Side-chain recognition between a nanobody and a Hymenobacter DUF4138 protein

The starting design is a nanobody that lies across the β-strands of a DUF4138 domain-containing protein from Hymenobacter, with its framework touching the target's N-terminal segment. All structures and outcomes here come from computation, and no affinity has been measured.

Target: MIQKLGIILLLIGLTSANGVAQSPRKVTRLRIVKTEFLGYREYVITDSTIRVEIHDVATTDSLLVREITSVERNQLLAPLDQVYLSGLKNSYQGKSTDTDMPGYTFMVVKGSFAKQINLYEYRLRCLYDVSVRLDALLPEAFRLNYATYTAK

Starting nanobody: QVQLVESGGGLVQAGGSLRLSCAASGNISRILDAGWYRQTPGSQRELVATIFDTLRSSAGNTNYVDSVKGRFTISGDNAKNTVYLQMSSLKPEDTAVYYCNLLLILRGRGGVYNYWGQGTQVTVSS

Numbering is sequential along each chain, without an antibody scheme, and residues are the nanobody's unless marked as the target's. In CDR1, R30 and D33 form salt bridges with target E42 and R31, respectively. In CDR3, I105 rests on target V33 and Y40, while the V112 backbone hydrogen-bonds to target Q116 and N118.

1. The first mutant combines F52E and L55R in CDR2 with N114Y in CDR3. F52 grazes target R29, L55 grazes target Y40, E53 and H55, and N114 has no stable partner. Together, the mutations push predicted binding upward, and this becomes the current lead. E52 forms salt bridges with target R29 and R31, and R55 with target E42 and E53. Y114 packs against target L11 to G13 and hydrogen-bonds to that segment's backbone. Matching charges plausibly helps, although the three contributions cannot be separated.

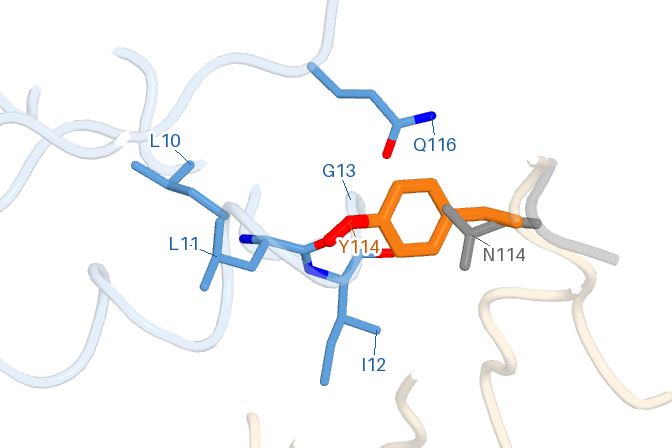
N114Y beside target L11, I12 and G13, with the old side chain gray, the new one orange and target residues blue. Each close-up shows one of several predicted models, with close polar atoms joined by dashes; only those that persist from model to model count as bonds in the text.

2. E52F removes the glutamate paired with target R29 and R31, while V112Q replaces a valine lying on target V33 and T105. The computed verdict is strongly detrimental. No reliable pose emerges, possibly because salt bridges and a compact nonpolar contact are sacrificed together.

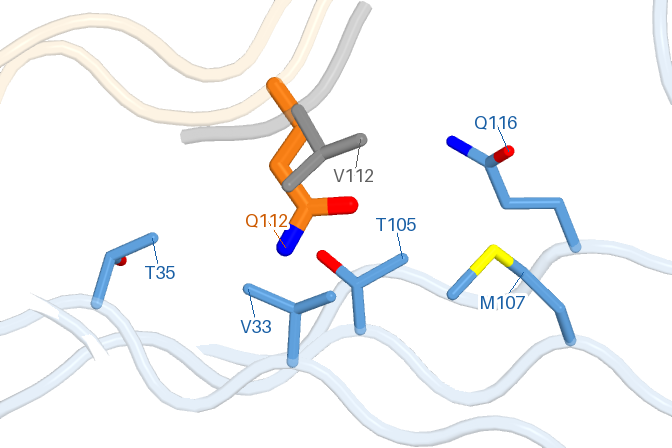
V112Q, overlaid on the earlier pose, near target V33 and T105.

3. S29R, T50I and Y114I alter residues that touch target Y40, I8 and the L11 segment, respectively. Predicted recognition is far poorer. The pose shifts: nanobody R29 hydrogen-bonds to the target F37 backbone, I50 has no lasting contact, and I114 moves onto target Q116. Losing the tyrosine's hold and the salt bridge from R30 to target E42 may both matter.

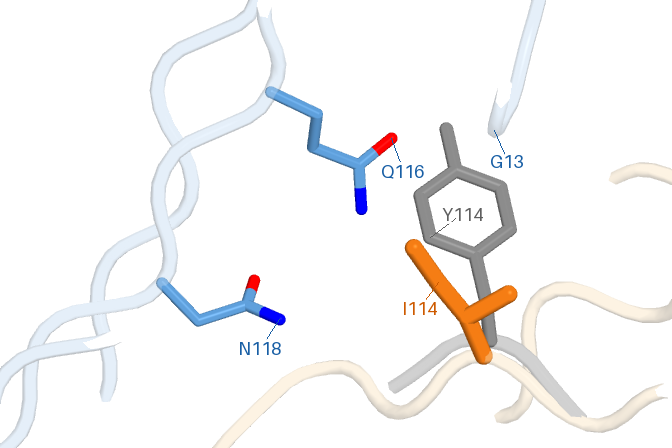
Y114I near target G13 and Q116, with the old binder overlaid on the new pose.

4. L103Q, R109E and G111L all fall in CDR3. L103 brushes target M107 and Q116, G111 brushes target T35, and R109 makes packing contacts and hydrogen bonds around target E36 and T99 to P102. The mutations drive modelled binding sharply downward. Without a dependable pose the cause is uncertain, but a glutamate facing target E36 and D100 could be repelled.

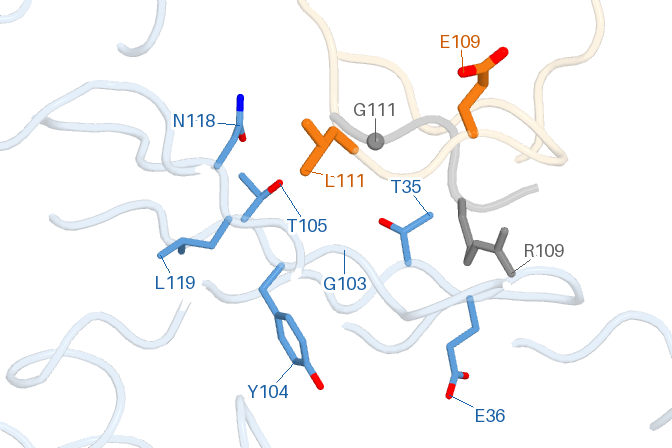
R109E and G111L near target T35, E36 and T105.

5. S29L changes a serine resting on target Y40, and G110P a glycine with no steady partner. The predicted verdict is beneficial, and both mutations join the current lead. L29 covers target G39 and Y40, and P110 packs on target Y120. The G111 and V112 backbones gain hydrogen bonds to target T35 and T105, respectively, although R109 loses several contacts. Leucine offers more nonpolar surface, and proline may hold the loop in a shape suited to backbone pairing.

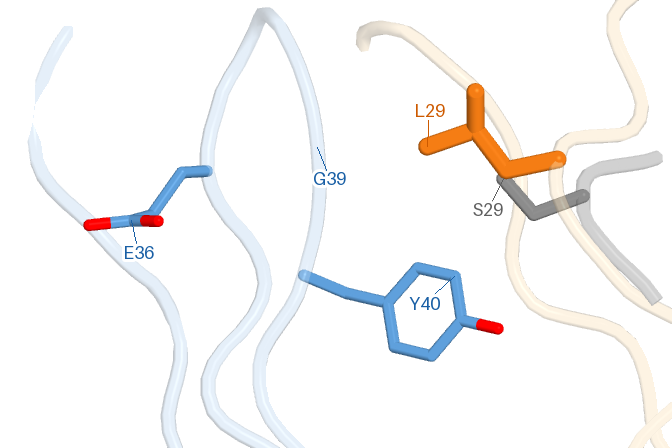
S29L beside target G39 and Y40.

6. The next mutant carries L32W, R55K and Y113T. L32 touches target M107, R55 pairs with target E53, and Y113 lies against target N118. Modelled recognition is much weaker. In a shifted pose, W32 reaches target R31, V33, E42 and M107, and K55 keeps the salt bridge, but T113 loses touch. The tryptophan's bulk may displace the nanobody, so wider contact need not mean a better fit.

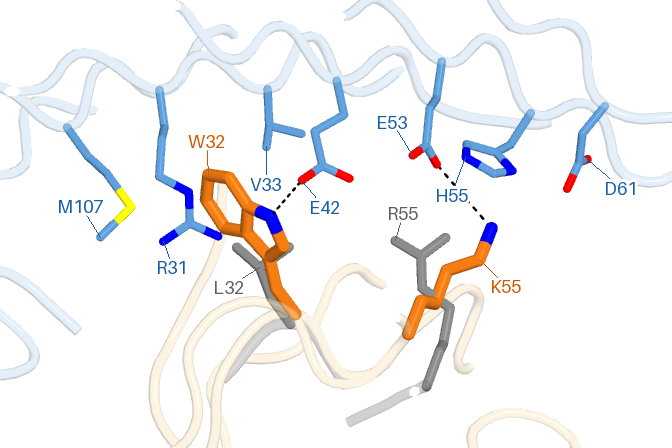
L32W and R55K among target R31, V33, E42, E53 and M107.

7. L29P replaces the leucine on target G39 and Y40, and D33Y the aspartate that touches target L11 and pairs with target R31. Expected binding falls steeply. No convincing pose is found. Tyrosine cannot supply the negative charge, and proline may distort CDR1.

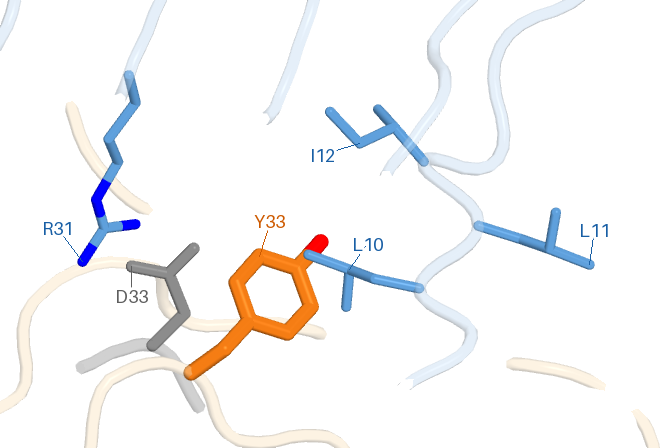
D33Y near target L11 and R31.

8. D33E lengthens the partner of target R31, R109E reverses a charge that now only skims target T35, and P110L replaces the proline on target Y120. The computed verdict is detrimental. The pose moves, with E33 bridging target R29 and R31 and L110 meeting target T35 and Y120. However, G111 and V112 lose their backbone bonds to target T35 and T105, which fits the idea that proline organizes this loop.

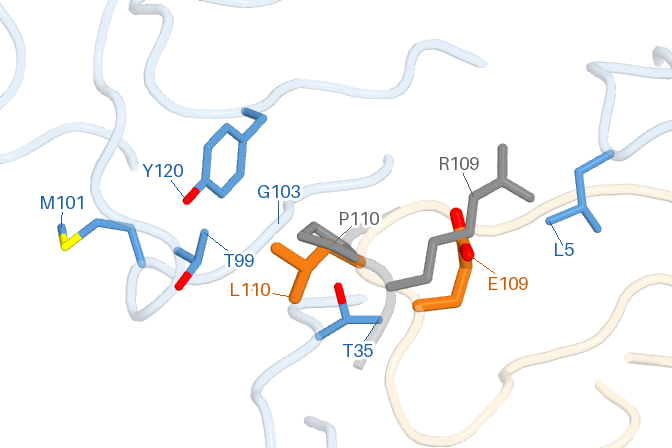
P110L and R109E near target T35 and Y120.

9. V112S and Y114F each change a CDR3 contact: V112 packs on target V33 and T105, while Y114 touches target L11 and hydrogen-bonds to the target L10 backbone. Predicted recognition is far poorer. S112 retains the backbone bonds and adds a hydrogen bond to target T105, but leaves target V33. F114 packs on target L10 without hydrogen-bonding. The valine's nonpolar bulk, the tyrosine's hydroxyl, or both appear important.

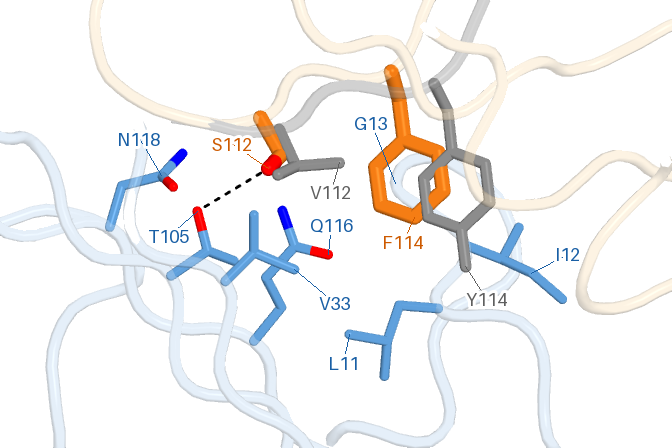
V112S and Y114F near target V33, T105 and L11.

10. R56Y in CDR2 and L106I in CDR3 change residues with no persistent target contact. The pair raises predicted binding and is kept in the current lead. Neither new side chain settles against the target, so the contacts do not explain the gain.

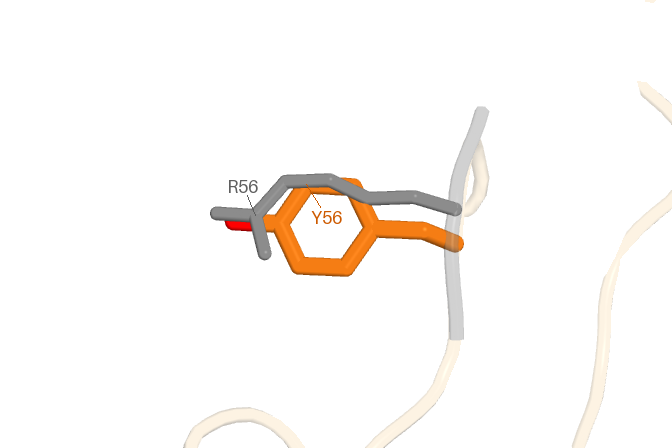
R56Y, with no target residue close enough to draw.

11. L32V shortens a leucine lightly touching target R31, V33 and E42. E52D shortens the glutamate that packs on target I7 and pairs with target R29 and R31. The modelled verdict is heavily unfavorable. V32 packs on target R31, while D52 stays on target I7 but loses both salt bridges. Aspartate has the same charge but apparently too little reach.

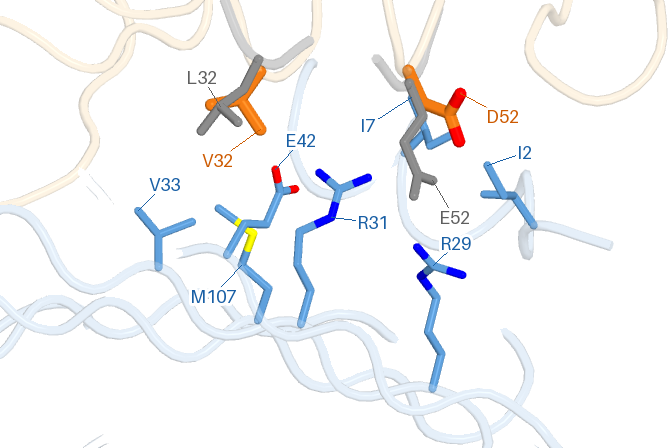
E52D and L32V near target I7, R29 and R31.

12. L103F enlarges a residue at the fringe of target M107 and Q116, and P110E puts a charge in place of the proline on target Y120. Computed recognition is much worse. The nanobody shifts, F103 meets target L9 and L10, and E110 remains on target Y120. V112 and Y113 both lose their contacts with target N118, suggesting that CDR3 is pulled away from that strand.

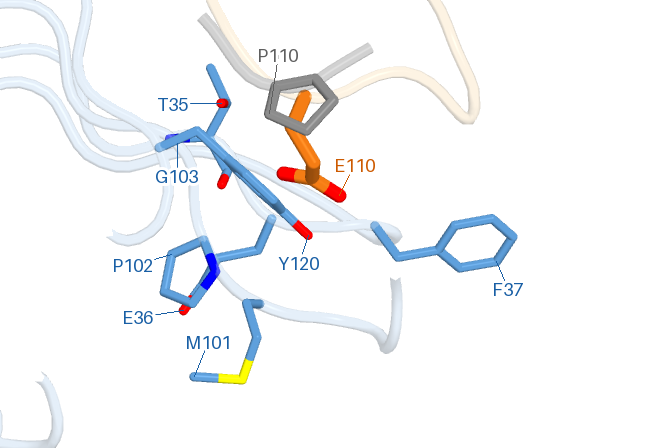
P110E near target T35, E36 and Y120.

13. T50I and R107Y replace marginal contacts, T50 with target I7 and R107 with target F37, L38 and V57. They push predicted binding downward. I50 packs on target I8 and L11, and Y107 on target V57. Meanwhile, the salt bridges from R30 to target E42 and from E52 to target R29 disappear, probably outweighing the added packing.

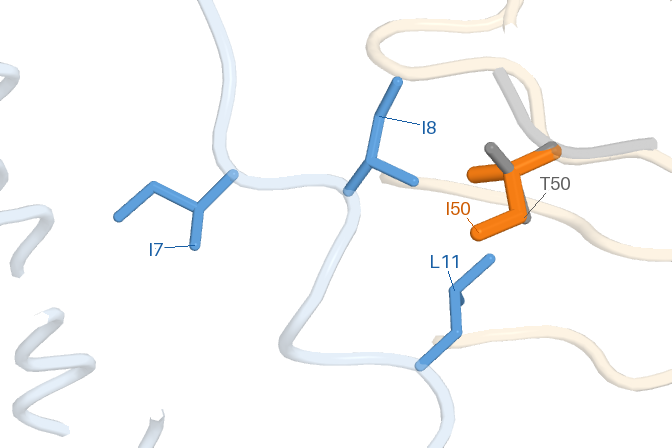
T50I beside target I7, I8 and L11.

14. E52T neutralizes the partner of target R29 and R31, while R107K keeps a positive charge at the edge of target F37, L38 and V57. The predicted verdict is detrimental. T52 only grazes target R31, and K107 remains peripheral. The missing salt bridges are the likelier cause, and R30 now sits near the like-charged target R31.

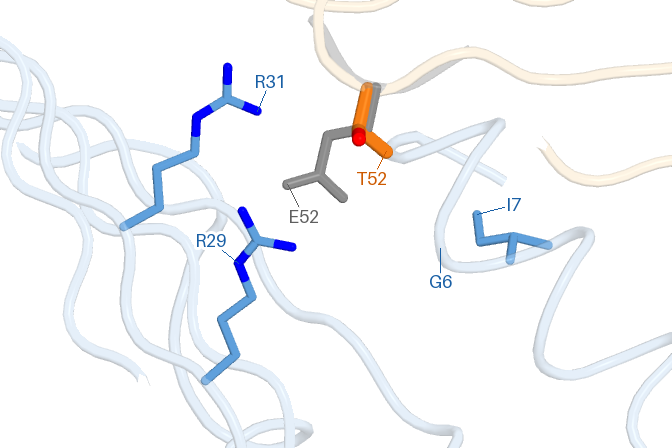
E52T near target I7, R29 and R31.

15. E52K reverses the charge facing target R29 and R31. With it come L103Y, at the margin of target M107 and Q116, and Y113R, which removes the ring on target N118. Modelled recognition is far weaker. In the altered pose, K52 lies near target R29, Y103 touches target L10 while Y114 leaves it, and R113 finds no steady partner. Charge repulsion and lost aromatic packing probably both contribute.

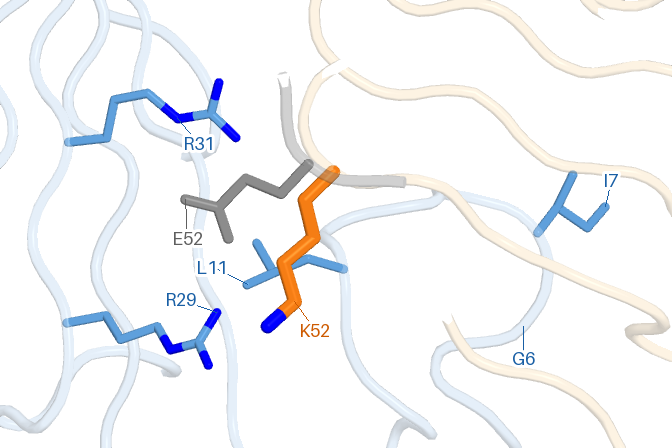
E52K near target R29 and R31.

16. D33G removes a salt bridge to target R31, G111N adds a side chain where the backbone bonds to target T35, and Y114K replaces the tyrosine on target L10. Expected binding drops sharply. N111 hydrogen-bonds to target Y104, T105 and L119, but G33 has no stable contact and K114 only skims the surface. E52 also loses its bridge to target R31, so the new bonds seemingly cannot make up for the losses.

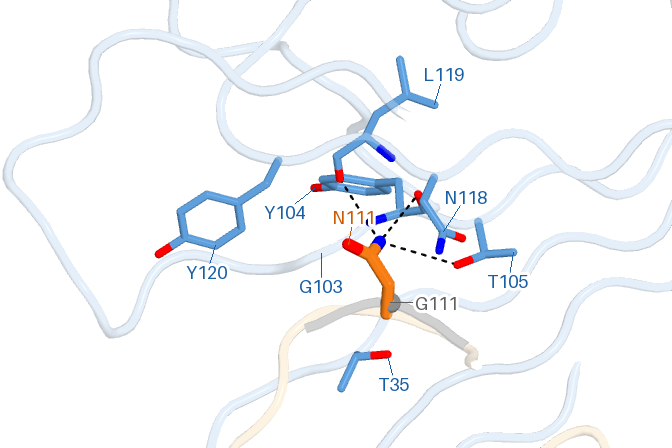
G111N among target Y104, T105, N118 and L119.

The best design is mutant 10, which carries S29L, F52E, L55R, R56Y, L106I, G110P and N114Y. It is predicted to bind far better than the start, and its interface is modelled with confidence.

Final nanobody: QVQLVESGGGLVQAGGSLRLSCAASGNILRILDAGWYRQTPGSQRELVATIEDTRYSSAGNTNYVDSVKGRFTISGDNAKNTVYLQMSSLKPEDTAVYYCNLLLIIRGRPGVYYYWGQGTQVTVSS

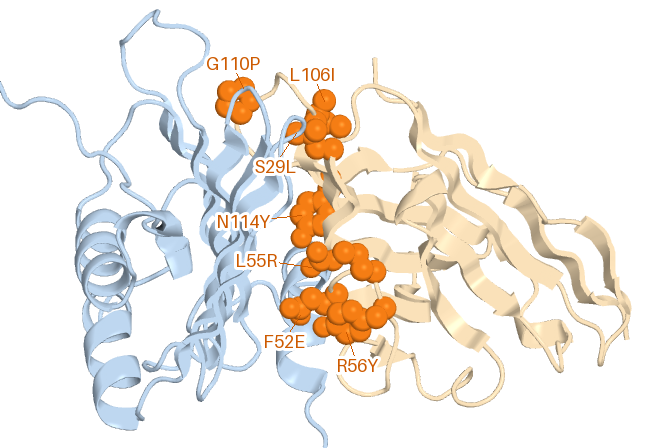
The final complex, with the target pale blue, the nanobody pale orange and side chains that differ from the start as orange spheres.

The predictions favor complementary charges across the target's strands: D33 and the longer-reaching E52 facing target R31, with E52 also reaching target R29, and R30 and R55 facing the acidic patch of target E42 and E53. They favor nonpolar L29 and I105 around target Y40, and compact V112 on target V33 and T105. P110 and G111 suit a CDR3 that hydrogen-bonds through its backbone, while Y113 and Y114 supply rings against target N118 and L10.

They disfavor shortening, neutralizing or reversing the acid at position 52, polar replacements at 112, aromatic bulk at 32 or 103, and new packing gained at the expense of salt bridges or backbone bonds. Every mutant changes several residues, so each preference for a single position remains an inference.